# Designing a nanobody against ribonuclease P protein component 1

The site considered here, on ribonuclease P protein component 1 from Candidatus Woesearchaeota, poses a mixed chemical problem. Hydrophobic side chains on its strands and helices lie among lysines and arginines, so a binder has to cover nonpolar surface while accommodating charged groups that are costly to strip of water. None of the binders described has been made or assayed, and all structures and effects on binding are computed.

Target sequence: MSCNMPLVEQLLRGELIGLHARVVSSRNSYNAGIEGRVVYETRNTLTIQHGGREKRIIKKNCVLEFEFKNRRVIIKGDWLVARPEERTKSRVKLVK

Starting nanobody, 112 residues: EVQLVESGGGLVQAGGSLRLSCVASGINISDDVLAWYRQPPGNERDWVATIYLGFPSYADSVKGRFTVSRDNAKNTLYLQMNSLEPEDTATYYCWDFDAKIWGQGTLVTVSS

Folding the sequences together gives this model.
């Protein structure tokens, strides 16, 4: 029975630039509610276009919502910590 | 053995309330990102709520009606569900983002 785990694994291996993202929760409360299109990614950050400005979000210690394949996908930002080229080639299994 | 075990599901009339519990064993969940998901009959598992430290977040469809909380002393995650609607009918699962484990689920049926 499919849960959202295969979709999450596809997201974690996929290109994030161009997706809509929202910071659902963050240890840094100033980042909560930042929402928009991902425009850039590094090992440790995502840059989100929020209200006409680019906001750089640290991947660690937050929970992110992505619009992906017409679904809302929730992930722990820590799971994205890798160089983009390394992340997209990873064989991630979230549930055994 | 590391386990998450949900309880508190059942049959309830529309407009009613239920409180779900998710008890963790074999791990300490105090610092984990925890969530509730639900799977309506014949559908995919959907996100309901997340709690990280003291900061809850909710899906739009449940905001204002559901409250997620945790009791670290009891190693337990809760979901208080008020003003239940028939579309809330689902099997509810707890999920630990850090341990990457699911519970077995508890069925909630909301009748009109």
């Amino acid at each position: 029975m499919s849960c959202n785990m295969p979709l999450v694994e596809q997201l974690l291996r996929g290109e994030l630039i161009g997706l809509h993202a929202r910071v659902v929760s963050s240890r840094n409360s100033y980042n909560a509610g930042i929402e928009g299109r991902v425009v850039y990614e590094t090992r440790n950050t995502l840059t989100i276009q929020h209200g006409g400005r680019e906001k750089r979000i640290i991947k660690k210690n937050c929970v992110l919502e992505f619009e992906f394949k017409n679904r809302r996908v929730i992930i722990k930002g820590d799971w994205l910590v890798a160089r983009p080229e390394e992340r997209t080639k990873s064989r991630v299994k979230l549930v055994k | 053995e590391v386990q998450l075990v949900e309880s508190g599901g059942g049959l309830v009339q529309a407009g009613g309330s239920l409180r779900l519990s998710c008890v963790a064993s074999g791990i300490n969940i105090s610092d984990d990102v925890l969530a509730w998901y639900r799977q309506p009959p014949g559908n995919e598992r959907d996100w309901v709520a997340t709690i990280y430290l003291g900061f809850p977040s909710y899906a739009d469809s449940v905001k204002g009606r559901f409250t997620v909380s945790r009791d670290n002393a009891k190693n337990t995650l809760y979901l208080q569900m008020n003003s239940l609607e028939p579309e809330d009918t689902a099997t509810y699962y707890c999920w630990d983002f850090d341990a990457k484990i699911w519970g077995q689920g508890t069925l909630v049926t909301v009748s009109s």

Numbering is sequential along each chain and follows no antibody scheme. In each round, a script applies one or more changes to the best design so far.

## The binding loops around K76 and R27

Round 1 is V33T+L53E+F97W. In the starting binder, V33 of CDR1 rests on target V63 and K76, L53 of CDR2 lies against target R27, and F97 of CDR3 covers target I74, I75, K76 and W79. The variant is predicted to bind far more tightly and becomes the best design so far. T33 hydrogen-bonds to K76, and E53 forms a salt bridge with R27. W97 keeps the phenylalanine's partners, reaches target M5 and adds a backbone hydrogen bond with W79, while binder Y37, R45 and Y52 gain contacts with M5, N4 and R27, respectively. Polar partners for the basic residues and a broader ring on the hydrophobic patch could all contribute, but this round cannot separate them.

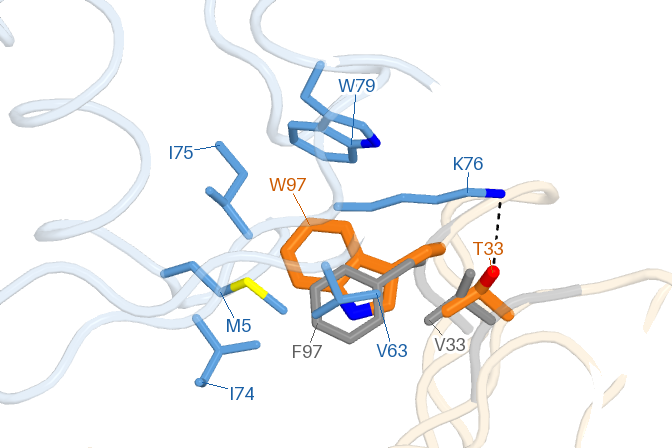
F97W and V33T beside target M5, V63, I74, I75, K76 and W79, with old side chains in gray, new ones in orange and target residues in blue. These views use one predicted model apiece and draw its polar contacts as dashes; the discussion ignores those that don't recur across predictions.

Round 2 tests P56E, replacing a CDR2 proline that has no steady contact with the target. With this change, predicted affinity falls sharply, and the variant is set aside. The glutamate finds no partner either. Binder F55 settles against target S25, while binder R45 loses N4 and Y52 loses C62. These small shifts hardly explain the result, though proline restricts the backbone and may help hold CDR2 in shape.

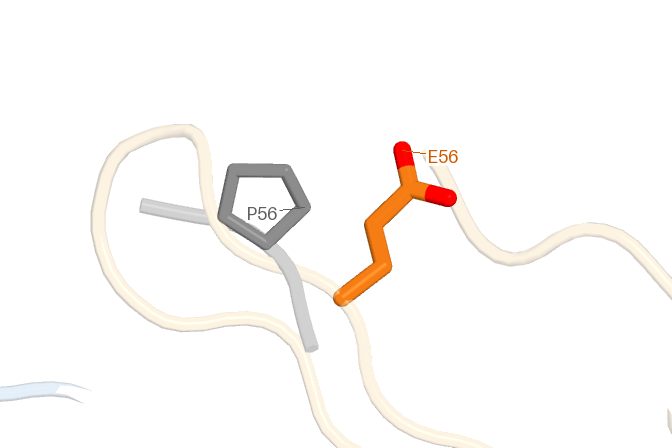
P56E, with no target residue near enough to be drawn.

Round 3 combines F55Y+W97H+K100D. Binder F55 only grazes target S25 and S26, W97 spans the patch from M5 to W79, and K100 leans on W79. Under these changes, computed affinity drops steeply, and they are discarded. The variant has no reliable docked position from which to read contacts. Histidine is smaller and more polar than tryptophan, and aspartate lacks the long aliphatic stem of lysine, so poorer coverage of W79 is one possible cause.

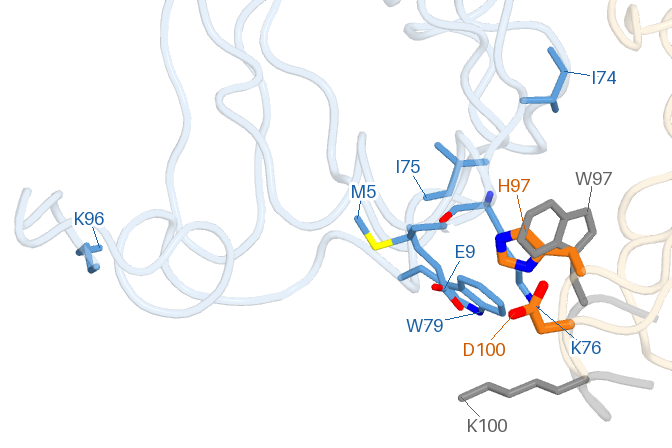
W97H and K100D near target M5, I74, K76, W79 and K96.

Round 4 makes T33V+S57Y, where binder T33 hydrogen-bonds to target K76 and S57 sits against target V24. The predicted effect is to reduce binding greatly, so neither change is kept. No convincing complex emerges. Valine cannot form the threonine's hydrogen bond, but the starting design docks with valine here, which suggests that the bulk of tyrosine beside V24 may also be involved.

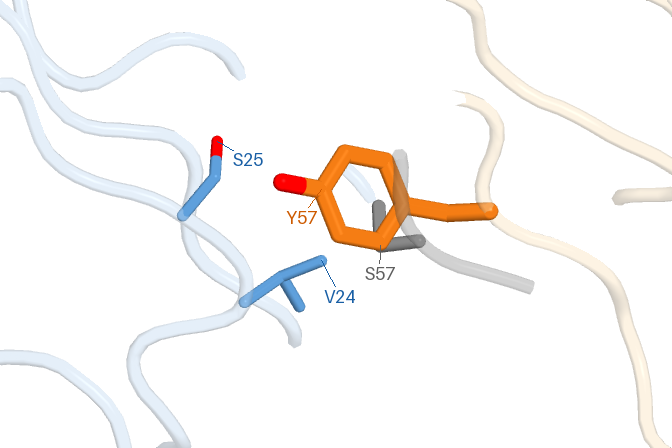
S57Y next to target V24 and S25.

## The aromatic residues of CDR2 and CDR3

Round 5 is Y52L+W95A+K100R. Binder Y52 stretches across target S25, S26, R27, N61, C62 and V63 and hydrogen-bonds to the N61 backbone. Binder W95 touches M5 and W79, and K100 touches W79. The upshot is a variant expected to bind much worse, and it is dropped. L52 retains only N61, C62 and V63, A95 has no steady partner, and R100 moves to target V95. Binder Y37 and W97 both lose M5, and W97 loses its backbone hydrogen bond. Removing large rings probably thins the packing on both patches, although no single change can be blamed.

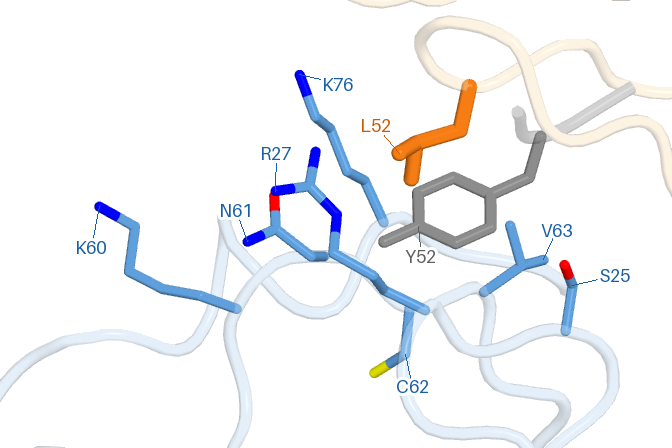
Y52L among target S25, R27, N61, C62 and V63.

Round 6 pairs N28S+W97F. Binder N28, in CDR1, has no lasting target contact, whereas W97 engages M5, I74, I75, K76 and W79. The variant is modelled as looser than the best design so far and is not retained. S28 also stays clear of the target. F97 gives up M5 and the hydrogen bond with W79, and binder Y37 and R45 lose M5 and N4. New contacts from binder W47 to V24 and from K100 to L94 apparently fail to compensate, and the smaller ring is the likelier cause.

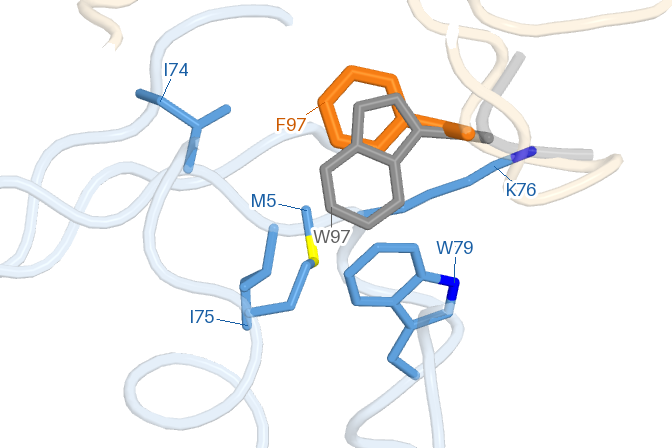
W97F with target M5, I74, I75, K76 and W79.

Round 7 tries F55Y+W97H+K100E, again altering the binder's light contact with S25 and S26 and two of the side chains on W79. In this case, expected affinity decreases greatly, and the changes are rejected. The binder cannot be placed with confidence. The extra length of glutamate over the aspartate of round 3 brings no rescue, so the fault may lie with a negative charge at position 100, with the shared F55Y and W97H, or with both.

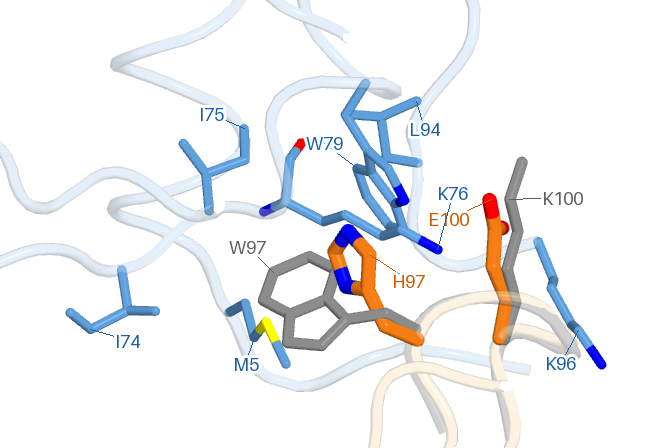
W97H and K100E laid onto the earlier design's pose, near target M5, I74, K76, W79 and K96.

Round 8 changes Y52N alone, replacing the binder ring that bridges target S25–R27 and N61–V63. Under Y52N, predicted affinity moves downward, and tyrosine stays. Asparagine touches only V63. A short amide presumably cannot span the two target segments as a broad, flat side chain does.

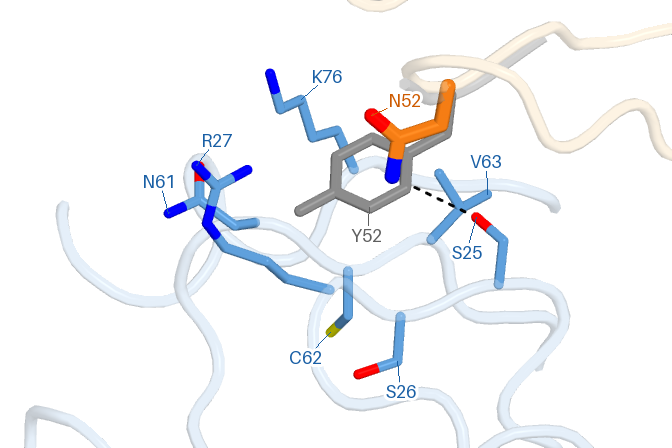
Y52N facing target S25, S26, R27, N61, C62 and V63.

## The polar residues around K76 and V24

Round 9 introduces T33I+F55Y+D98S. Binder T33 and D98 both engage target K76, by a hydrogen bond and a salt bridge respectively, while F55 brushes S25 and S26. The computed effect is to weaken binding severely, and the set is abandoned. No dependable arrangement of the two proteins is found. Isoleucine has no hydroxyl and serine no charge, which may leave the lysine poorly compensated, though a contribution from F55Y cannot be excluded.

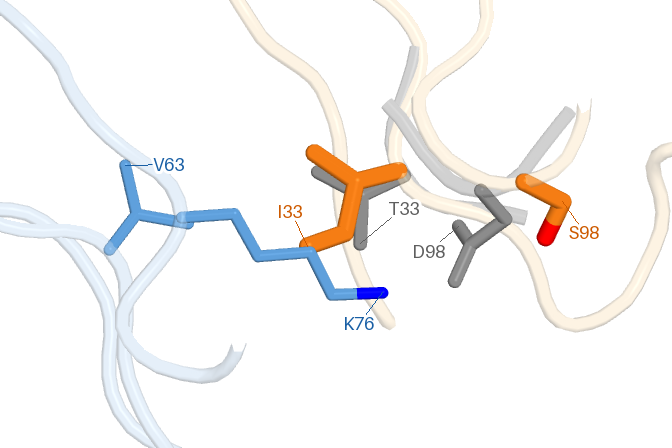
T33I and D98S laid onto the earlier design's pose, beside target V63 and K76.

Round 10 tests T33N by itself, exchanging the binder threonine that both lies against target K76 and hydrogen-bonds to it. The result is a variant predicted to bind far worse, so threonine remains. The docking is too uncertain to interpret. Because asparagine can also accept a hydrogen bond, polarity alone seems insufficient, and the position probably needs the compact, branched shape of threonine as well.

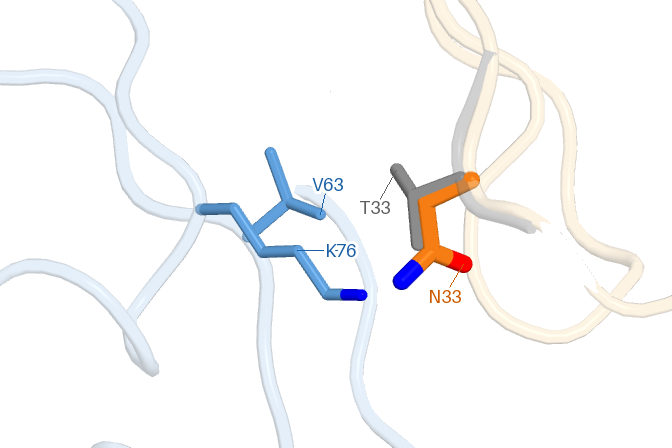
T33N laid onto the earlier design's pose, with target V63 and K76.

Round 11 applies S57L+W97Y+D98W. Binder S57 adjoins target V24, W97 covers the M5 and W79 patch, and D98 pairs with K76. This variant is expected to be much looser than the best design so far and goes no further. It yields no trustworthy complex. Loss of the salt bridge, crowding at positions 57 and 98, and a smaller ring at 97 are all plausible causes.

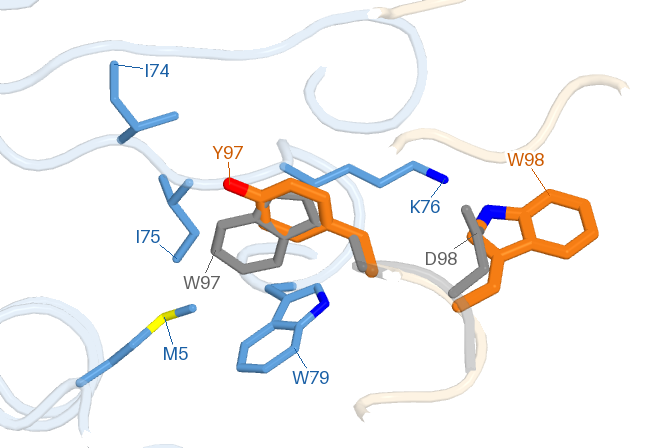
W97Y and D98W laid onto the earlier design's pose, by target M5, I74, I75, K76 and W79.

Round 12 is F55L+S57N+K100Y, affecting binder residues that lie loosely by target S25 and S26, against V24 and against W79, respectively. With these changes, modelled affinity declines steeply, and none is adopted. The binding position is unresolved, so contacts offer no explanation. Every replacement of S57 or K100 has accompanied a large predicted loss, but always alongside other changes.

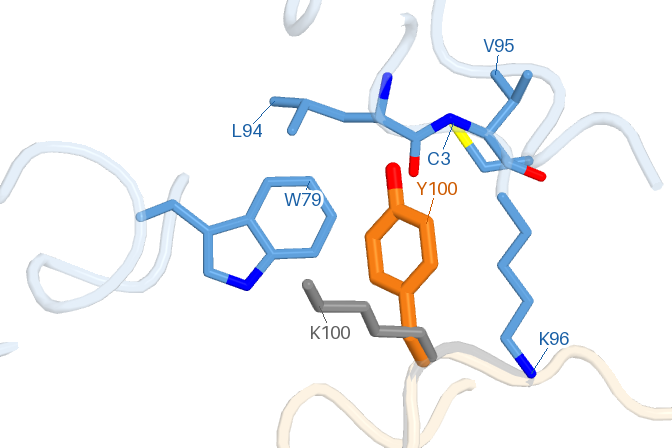
K100Y laid onto the earlier design's pose, near target C3, W79, L94, V95 and K96.

## The surfaces around V63 and W79

Round 13 makes Y52F, removing the hydroxyl from the binder tyrosine that covers target S25–R27 and N61–V63 and hydrogen-bonds to the N61 backbone. Under Y52F, predicted affinity moves upward, and the variant becomes the best design so far. F52 keeps all the packing partners without the hydrogen bond, and binder D98 now lies near the like-charged target D78. Taken with the leucine and asparagine variants, this suggests that the ring is what matters. The hydroxyl may cost more to desolvate than its bond repays.

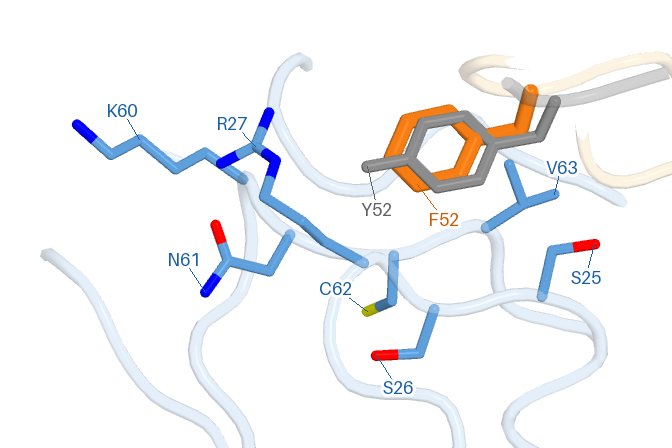
Y52F against target S25, S26, R27, N61, C62 and V63.

Round 14 isolates W97F, at the binder residue that touches target M5, I74, I75, K76 and W79. Its predicted effect is to reduce binding, and tryptophan is kept. F97 loses M5, I75 and the backbone hydrogen bond with W79. Binder R45 parts from N4 and D46 loses a salt bridge with R71, while K100 gains L94. This agrees with round 6 and implies that the larger indole, which fills more of the patch, supplied part of the gain in round 1.

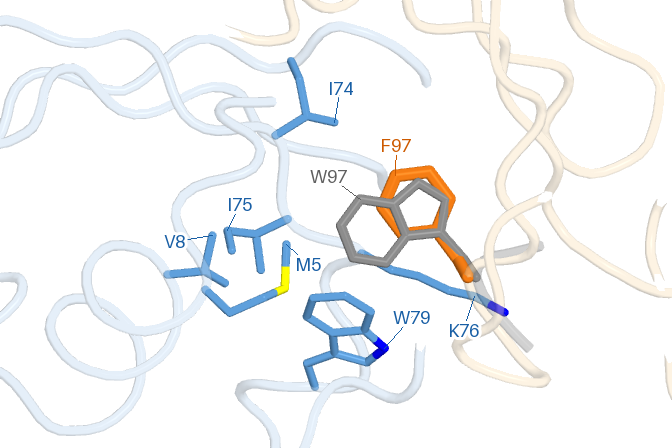
W97F among target M5, V8, I74, I75, K76 and W79.

Round 15 tests F52E, on the binder ring lying between target S25–R27 and N61–V63. The upshot is a variant computed to bind far worse, and it is discarded. No credible docking remains. Although R27 is close, a carboxylate here would probably be partly buried against C62 and V63 while providing little of the ring's packing.

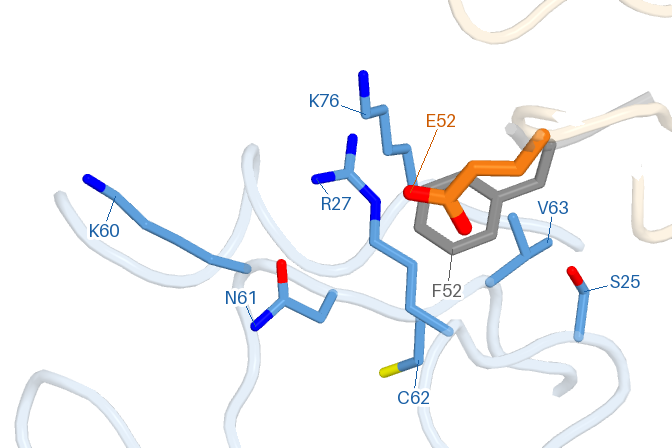
F52E near target S25, R27, K60, N61, C62 and V63.

Round 16 combines T50L+F55N in CDR2. Binder T50 scarcely reaches target V63 and I74, and F55 only skims S25 and S26. The pair is predicted to bind more tightly, and both changes are carried forward. L50 rests on V63, while N55 remains at the margin. Binder W47 gains contact with V24, and S57 hydrogen-bonds to the V24 backbone. Leucine may fill a gap over V63, and asparagine may suit an exposed edge better than phenylalanine, but neither is tested alone.

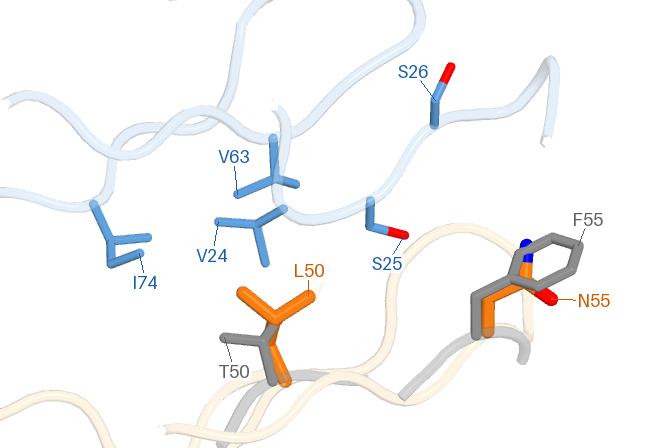
T50L and F55N beside target V24, S25, S26, V63 and I74.

## What this target wants from a binder

The best design overall carries V33T+T50L+Y52F+L53E+F55N+F97W. Its interface is modelled with confidence, and it is predicted to bind far better than the starting nanobody.

Final sequence: EVQLVESGGGLVQAGGSLRLSCVASGINISDDTLAWYRQPPGNERDWVALIFEGNPSYADSVKGRFTVSRDNAKNTLYLQMNSLEPEDTATYYCWDWDAKIWGQGTLVTVSS

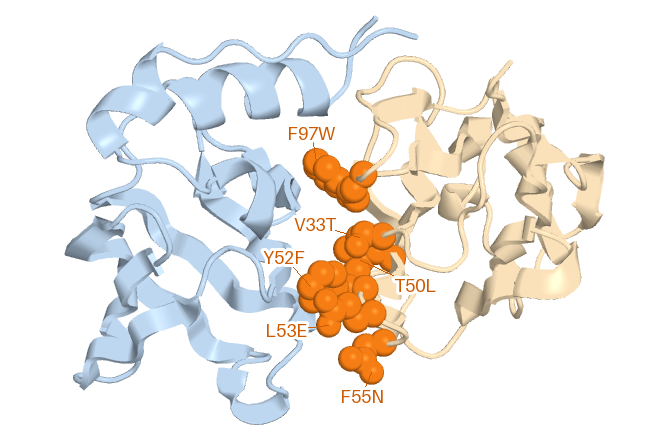
The whole final complex, with the target in pale blue, the binder in pale orange and the side chains that differ from the start as orange spheres.

The predictions favor aromatic coverage of two patches. Tryptophan at binder position 97 spans target M5, I74–K76 and W79, with binder W95, Y37, W102 and K100 packing around M5 and W79. Phenylalanine at 52 bridges target S25 and S26 to N61–V63, with L50 also on V63 and framework W47 on V24 and I74.

The target's basic residues are best met, in these models, by polar partners: binder T33 and D98 for K76, E53 for R27 and framework E44 for R71. Of these, only position 33 is tested alone, and there threonine is strongly preferred to asparagine. A small serine at 57 and an asparagine at 55 appear to suit the edge by V24 and S25, on weaker evidence.

The predictions argue against a smaller ring at 97, a short polar or acidic side chain at 52, and glutamate in place of P56, even though that proline makes no steady contact. Enlarging S57, removing the charge of D98, and replacing W95 or K100 are also disfavored, though only as parts of combined changes.